# Side-chain changes in a minibinder against a Bacillaceae AAA family ATPase

The starting design is a 66-residue minibinder that lays its β-strands against a helix and the sheet edge of an AAA family ATPase from Bacillaceae. The target sequence may represent one domain of that protein.

Target: MIAPYVLGIDGLSRSGKTTFVSKLEHFFESSGYRTAIYHLDDYVEPRNRRYNTGHEEWVEYYFLQWDLEKVKKELLDQKSDAEIIVIEGVFLQRSEWREAFDQVVYLDCAQEVRFQRESAATQQNVKKFEDRYWKAERYYLERVRPVKMADYVIET

Starting design: RRRRRRRLRLGVKQKSPDDSIVQVKLREGGKVKYVMVFDLSDDDDDFVIYSYDDGRPTEIHVVRVR

Modelled complex:
């Protein structure tokens, strides 16, 4: 058995990852490769471990949304008979996970554009974006530098 | 241990940041085998796949997602 090719699709929320991954799945399968798709959002911690924890909201989103070692064991180190594995999610290139991928594509999309893709009801809670999402995203962009570290960048 | 599959590698190209057209190349053993061309702004199910043989496109596929 040969180890699968593992492709990471990284991008901040609402950057177009789902659409791009859907096209990649059809591309790889039409090319004759057995392909498995995994979404990091399916592996989030229970809400009570990532909300109202006593930490700042951005810490909850960046550090507590996932149990980093649990995800590594259950998703990244998981054995598979697929020939291609695609994993998509936010903050994908954190150092705890980066070496699991053969290549990473980063979807780069401006915060203003991504915010416009949220529902009108969601957009009304700007404080949550300021304290939780945008602070965590800025931390990721500055600390991990996903644009620099990815093998390829697509402007979306 | 079994050693049969040539190493796969992806290549991605977007001519400019403003271009919604993306080209994805799939290489096996250093050779381009397949290329997908699609439009980021288009949510429809259709896109074009080219199959390469000896560095030349030999087939065009229109793939419908359903």
């Amino acid at each position: 058995m040969i180890a699968p090719y593992v492709l990471g699709i990284d991008g901040l929320s609402r950057s177009g990852k789902t659409t791009f991954v859907s096209k990649l799945e059809h591309f790889f399968e039409s090319s004759g490769y057995r392909t498995a798709i995994y979404h990091l959002d399916d592996y989030v911690e229970p809400r009570n471990r990532r909300y109202n924890t006593g930490h700042e909201e951005w810490v909850e989103y960046y550090f507590l949304q996932w149990d980093l070692e649990k995800v590594k064991k259950e998703l990244l180190d998981q054995k598979s008979d697929a020939e291609i594995i695609v994993i998509e999610g936010v903050f994908l290139q954190r150092s705890e996970w980066r070496e699991a991928f053969d290549q990473v594509v980063y979807l780069d999309c401006a915060q203003e554009v991504r915010f416009q893709r949220e529902s009108a009801a969601t957009q009304q809670n700007v404080k949550k974006f300021e304290d939780r999402y945008w602070k965590a995203e800025r931390y990721y962009l500055e600390r991990v530098r996903p644009v620099k570290m990815a093998d390829y960048v697509i402007e979306t | 241990r079994r050693r049969r599959r040539r190493r796969l590698r992806l290549g991605v190209k977007q001519k400019s940041p403003d271009d919604s057209i993306v080209q994805v190349k799939l290489r096996e053993g250093g050779k381009v085998k397949y290329v997908m061309v699609f439009d980021l702004s288009d949510d429809d199910d259709d896109f074009v796949i080219y199959s390469y043989d000896d560095g030349r496109p030999t087939e065009i596929h229109v793939v419908r997602v359903r």

All structures and effects on binding here are computed estimates, untested by experiment.

In the binder's first strand, Leu10 forms backbone hydrogen bonds with target Gln103 and Tyr152 and rests against target Leu7 and Phe28. Binder Leu8 lies among target Tyr5, Tyr33 and Ile84. From the second, third and fourth strands, binder Val24, Leu26, Tyr34, Met36 and Ile49 gather around Phe27 on the target helix.

Each variant is made from, and compared with, the best design so far, called the working design.

## Leu10Tyr/Asp44Thr

Predicted binding is examined for Leu10Tyr/Asp44Thr, and the result is a large loss relative to the starting design. No reliable bound arrangement emerges. Binder loop residue Asp44 only grazes target Lys23, so the likelier cause is position 10, where a tyrosine ring may not fit against target Leu7 and Phe28.

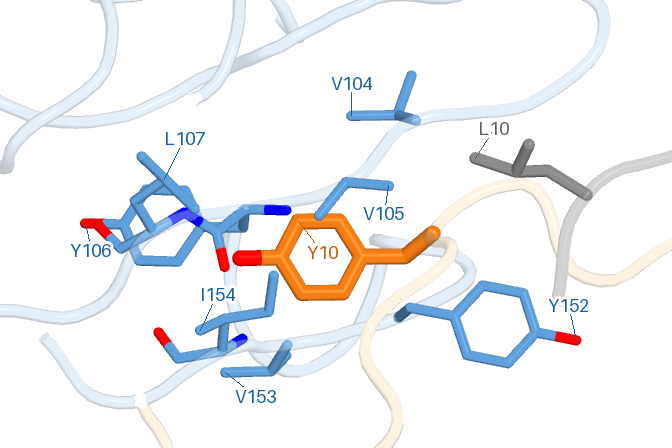
Leu10Tyr overlaid on the earlier pose, with the old side chain gray, the new one orange, and target residues including Val105, Tyr152 and Ile154 blue. These views use one predicted model apiece and draw its polar contacts as dashes; the text follows the consensus of the predictions, so the two can differ.

## Arg9Trp/Phe47Leu

As far as predicted binding goes, Arg9Trp/Phe47Leu is beneficial. In the first strand, arginine touches only target Gln103, whereas the broad tryptophan ring also reaches target Tyr5 and Asp102. In the fourth strand, leucine keeps the contact with target His26 and adds Lys23. Binder Arg7 also gains a salt bridge to target Glu83. Wider packing may explain the gain, though neither change is tested alone. Both enter the working design.

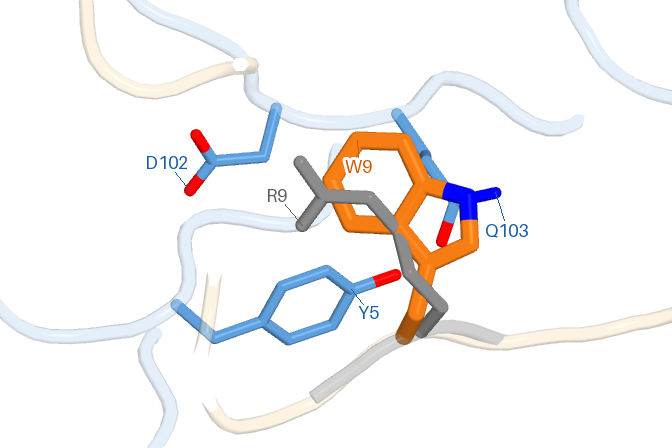
Arg9Trp with target Tyr5, Asp102 and Gln103.

## Leu8Tyr/Leu10Gln

Introduced into this binder, Leu8Tyr/Leu10Gln is a severe setback for modelled binding. The binder can no longer be placed with confidence. Both first-strand leucines cover hydrophobic target surface, so tyrosine may crowd target Tyr5, Tyr33 and Ile84, while glutamine would bring a polar amide up to target Leu7 and Phe28.

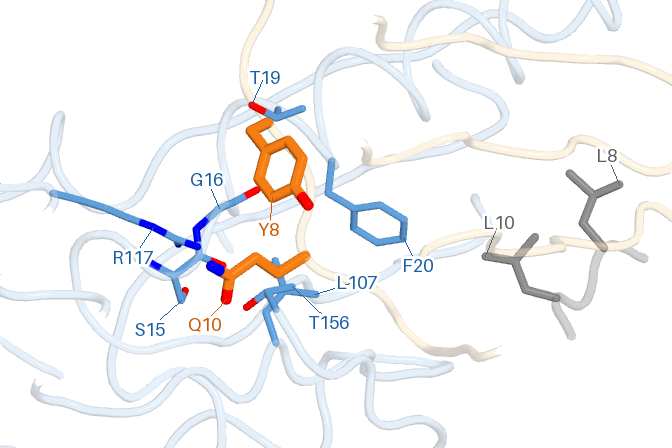
Leu8Tyr/Leu10Gln overlaid on the earlier pose, with target residues including Thr19, Phe20 and Arg117.

## Arg1His/Arg2Phe/Leu10Trp

For Arg1His/Arg2Phe/Leu10Trp, computed binding falls far below that of the working design. The pose is uncertain. Neither of the binder's terminal arginines has a lasting target contact beforehand, which points to position 10, where tryptophan is probably too bulky for the space leucine fills.

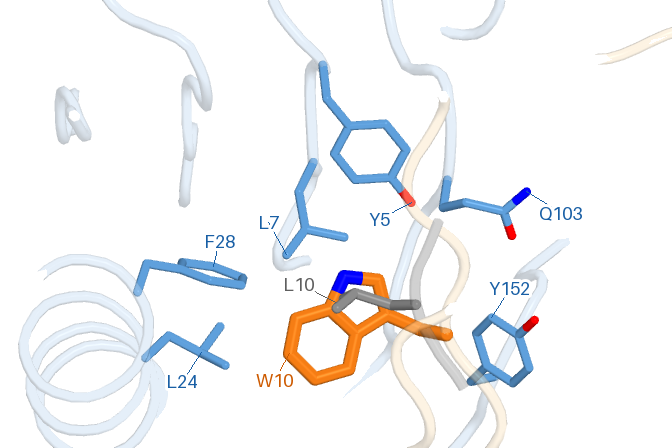
Leu10Trp with target residues including Leu7, Phe28, Gln103 and Tyr152.

## Leu8Ile/Met36Ala/Asp43Pro

For binding to the target, Leu8Ile/Met36Ala/Asp43Pro is predicted to be beneficial. Binder Ile8 keeps leucine's partners. In the third strand, Met36 touches target Lys23, Leu24 and Phe27; alanine retains only Phe27, and binder Phe38 now reaches target Leu24. Proline gives up the hydrogen bond from binder Asp43 to target Thr19 but may stiffen its loop.

The smaller residue at 36 could let the sheet settle against the helix, although the contacts do not clearly account for the gain. All three changes are carried forward.

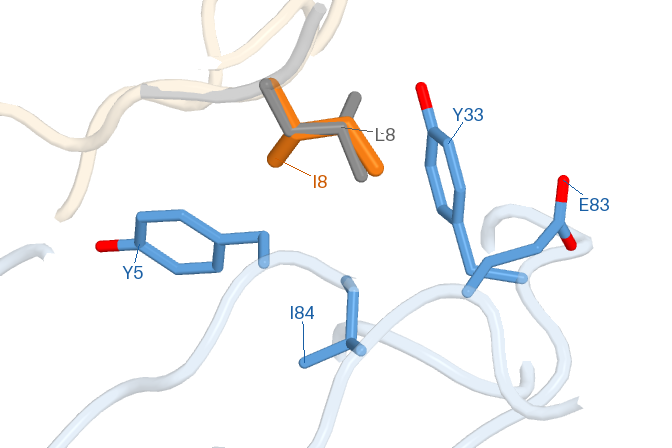
Leu8Ile with target Tyr5, Tyr33, Glu83 and Ile84.

## Leu10Ile/Pro17Leu

Introduced into the working design, Leu10Ile/Pro17Leu is neutral for predicted binding. Isoleucine preserves the packing against target Tyr5, Leu7 and Phe28 and the backbone bond to Gln103, though not the one to Tyr152. Binder loop position 17 loses touch with target Glu155, as does binder Arg6 with target Tyr5 and Asp102. Position 10 appears to accept another aliphatic side chain of leucine's size. Neither change is kept.

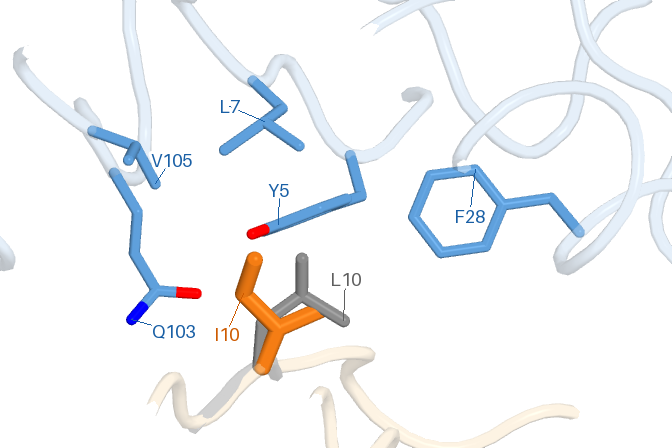
Leu10Ile with target Tyr5, Leu7, Phe28, Gln103 and Val105.

## Gly11Glu/Asp45Lys

Modelled binding of Gly11Glu/Asp45Lys is on a par with the working design. Before and after, binder position 11 in the first strand only brushes target Tyr152, and loop position 45 only brushes target Lys23, so the new charges probably stay in solvent. Binder Val63 picks up target His26, but the working design stays as it is.

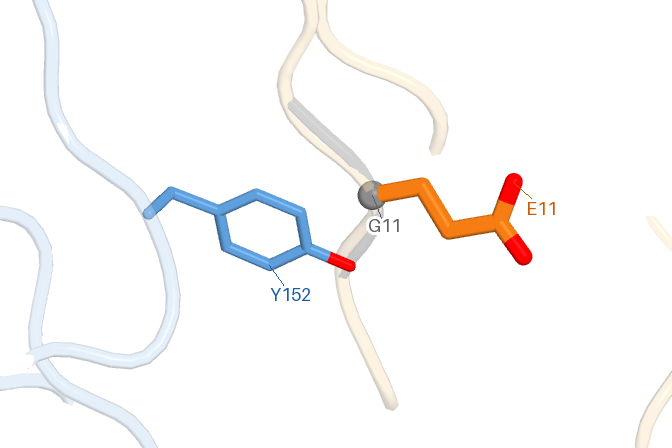
Gly11Glu with target Tyr152.

## Glu28Lys/Leu40Ser/Ser41Met

As far as computed binding goes, Glu28Lys/Leu40Ser/Ser41Met is beneficial. In the binder's second strand, Lys28 lies against target Tyr33 without glutamate's hydrogen bond. In the loop, Ser40 still touches target Phe20, and Met41 reaches target Thr156, where serine had no stable partner.

Elsewhere, binder Arg7 and Val24 gain packing with target Ile2 and Leu24 respectively, and binder Asp45 gains a backbone bond to target Lys23. Losses include the hydrogen bond from binder Tyr34 to the backbone of target Ser31. The loop may be better anchored, but no single change can be credited. All three join the working design.

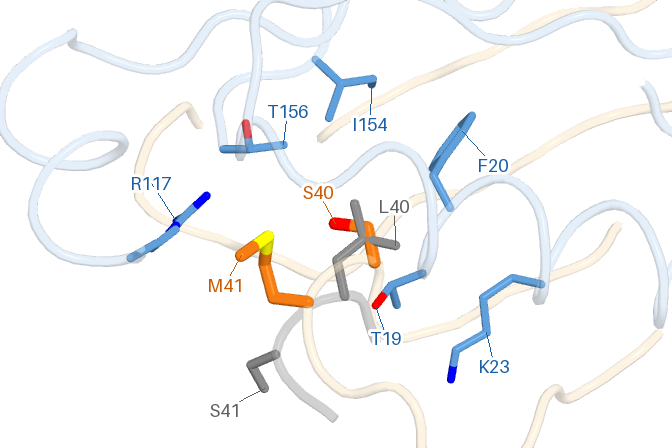
Leu40Ser/Ser41Met with target residues including Phe20, Lys23 and Thr156.

## Ala36Val/Asp42Glu

In this binder, Ala36Val/Asp42Glu is a major setback for predicted binding. The model finds no dependable pose. Binder Ala36 faces target Phe27, and since the longer methionine is accommodated in earlier designs, any trouble from valine probably lies in its branching near the backbone. Glutamate might instead disturb the loop where binder Asp42 makes a backbone bond to target Lys23.

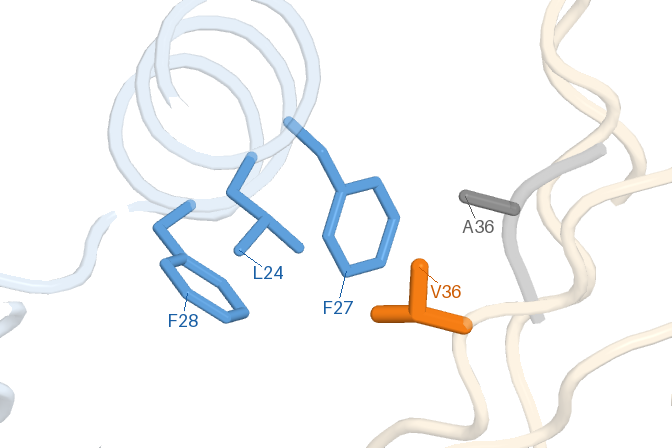
Ala36Val with target Leu24, Phe27 and Phe28.

## Lys13Arg/Gln14Lys/Tyr34Phe

Predicted binding is examined for Lys13Arg/Gln14Lys/Tyr34Phe, and the result is a large loss. The complex is poorly defined. In the working design, binder Lys13 has no regular partner, Gln14 hydrogen-bonds to the backbone of target Glu155, and Tyr34 lies against target Phe27, Ser31 and Tyr33. Losing either the glutamine amide or the tyrosine hydroxyl could be responsible.

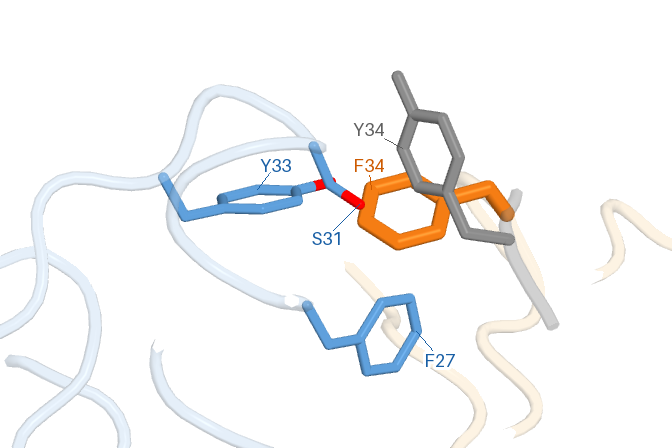
Tyr34Phe overlaid on the earlier pose, with target Phe27, Ser31 and Tyr33.

## Tyr34Phe/Leu47Val/Pro57Val

As far as modelled binding goes, Tyr34Phe/Leu47Val/Pro57Val is strongly detrimental. Again there is no trustworthy pose. Binder Pro57, in the fifth strand, makes no persistent target contact, while valine at 47 may fall short of target Lys23, His26 and Phe27, which leucine reaches. The recurrence of Tyr34Phe casts suspicion on the missing hydroxyl.

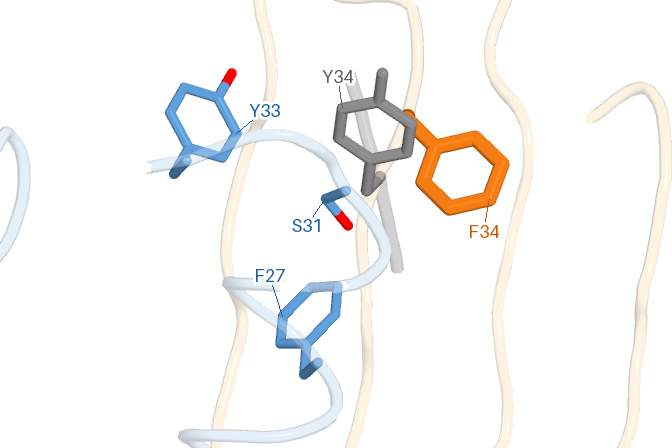
Tyr34Phe placed on the earlier pose beside target Phe27, Ser31 and Tyr33.

## Gln14Lys/Tyr34Phe/Val65Leu

Introduced together, Gln14Lys/Tyr34Phe/Val65Leu is a severe setback for computed binding. The binder has no settled position. Its Val65 only skims target Lys23 and His26 beforehand, and Tyr34Phe is common to three large losses, though never tested alone. The contacts do not explain why the hydroxyl would matter, since the working design already lacks its bond to target Ser31.

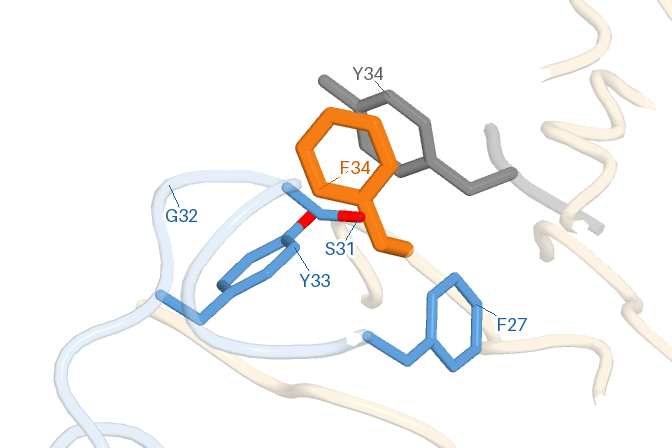
Tyr34Phe overlaid on the earlier pose, with target Phe27, Ser31, Gly32 and Tyr33.

## Val35Asp/Asp45Gln/Ile49Phe

For Val35Asp/Asp45Gln/Ile49Phe, the predicted result is a large loss of binding. No convincing complex forms. Phenylalanine may crowd target Phe27, where binder Ile49 fits. Binder Val35 hardly meets that ring, but aspartate suits β-strands poorly and could weaken the sheet. The backbone bond from binder Asp45 to target Lys23 is also at stake, so the cause remains open.

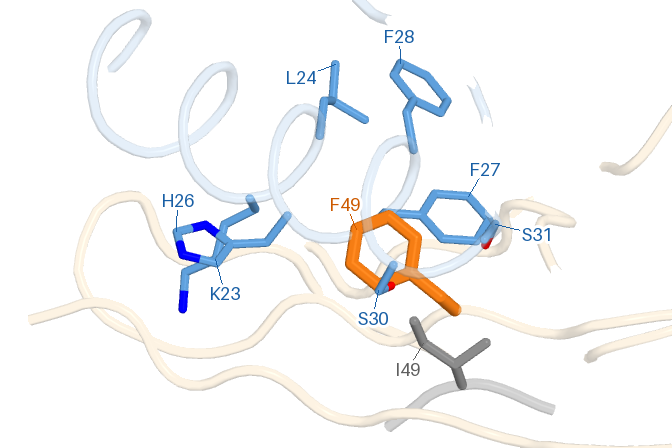
Ile49Phe overlaid on the earlier pose, with target residues including His26, Phe27 and Ser30.

## Gly11Glu/Gln14Lys

In terms of expected binding, Gly11Glu/Gln14Lys is neutral. Binder Glu11 now rests against target Tyr152, while Lys14 keeps target Ile154 but loses both packing and hydrogen bonding with Glu155. Binder Tyr34 regains its bond to target Ser31. Tolerance of Gln14Lys here strengthens the case against Tyr34Phe in the earlier combinations, although Glu11 could be compensating. The variant is not adopted.

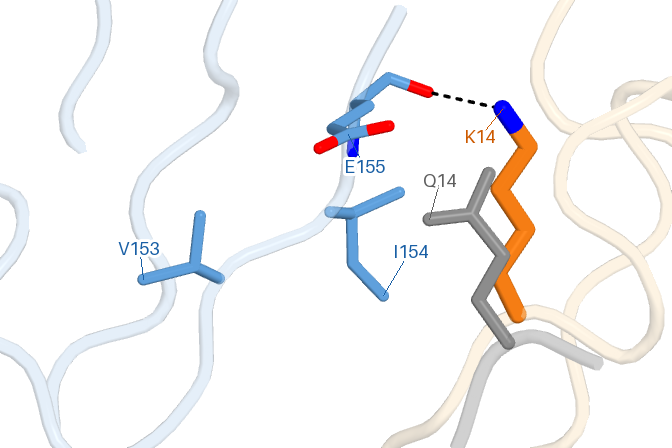
Gln14Lys with target Val153, Ile154 and Glu155.

## Ala36Met/Phe38Thr/Leu47Phe

Introduced into this binder, Ala36Met/Phe38Thr/Leu47Phe is a large setback for predicted binding. In the third strand, Thr38 trades phenylalanine's packing against target Phe20 and Lys23 for a hydrogen bond to Lys23. Binder Met36 adds target Lys23, binder Phe47 loses target Phe27, and binder Met41 leaves target Thr156. Since positions 36 and 47 return to their starting residues, the missing ring at 38 is a plausible cause, though undoing earlier changes may contribute.

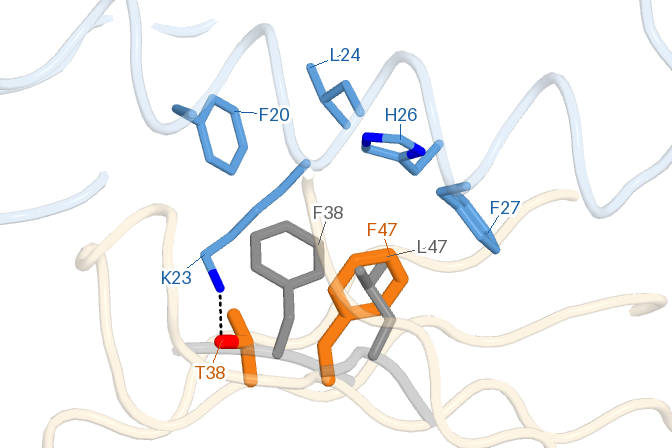
Phe38Thr/Leu47Phe with target Phe20, Lys23, Leu24, His26 and Phe27.

## Ile8Arg/Asp39Gly/Ser40Leu

Computed binding for Ile8Arg/Asp39Gly/Ser40Leu shows a large loss relative to the working design. The binder's placement becomes unreliable. Arginine would put a charge among target Tyr5, Tyr33 and Ile84, and glycine may loosen the strand where binder Asp39 makes a backbone bond to target Lys23. Leucine at 40, present in the starting design, is less suspect.

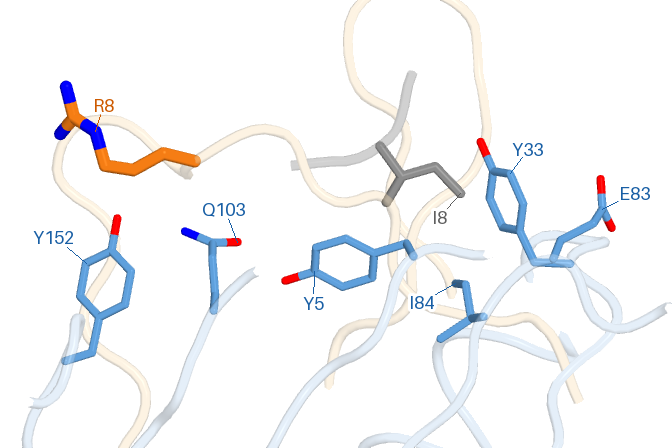
Ile8Arg overlaid on the earlier pose, with target residues including Tyr5, Tyr33 and Ile84.

## The final design and what the target favors

The best design overall carries Leu8Ile/Arg9Trp/Glu28Lys/Met36Ala/Leu40Ser/Ser41Met/Asp43Pro/Phe47Leu. Its interface is confidently modelled, and its predicted binding is far better than that of the starting design.

Final design: RRRRRRRIWLGVKQKSPDDSIVQVKLRKGGKVKYVAVFDSMDPDDDLVIYSYDDGRPTEIHVVRVR

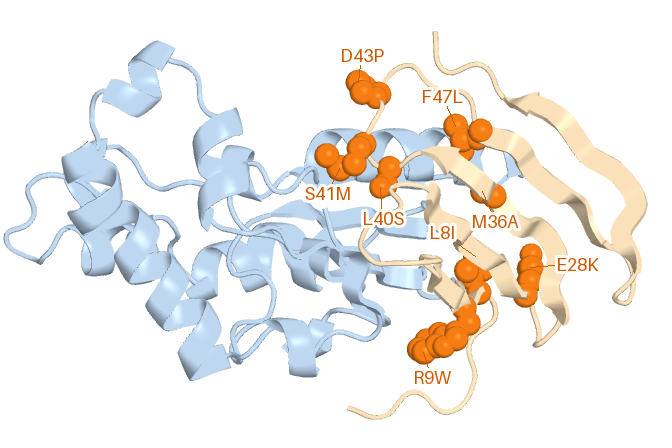
The whole final complex, with the target pale blue, the binder pale orange, and side chains that differ from the start as orange spheres.

The predictions favor a first strand that hydrogen-bonds along the target's sheet edge, with leucine or isoleucine at binder positions 8 and 10 covering the neighboring hydrophobic surface. Tryptophan at 9, over target Asp102 and Gln103, accompanies a gain.

Around target Phe27, they favor aliphatic side chains at binder positions 24, 26, 47 and 49, with tyrosine at 34 and alanine at 36. Toward target Phe20 and Lys23, they favor phenylalanine at 38 and an adjoining loop that makes backbone bonds to that lysine, with methionine at 41 reaching target Thr156. Binder positions 11, 14 and 17 appear more forgiving.

The predictions argue against aromatic or polar residues at 10, tyrosine or arginine at 8, removing the hydroxyl at 34 or the ring at 38, and, less certainly, valine at 36 or phenylalanine at 49. Each of these preferences is inferred from changes made in combination.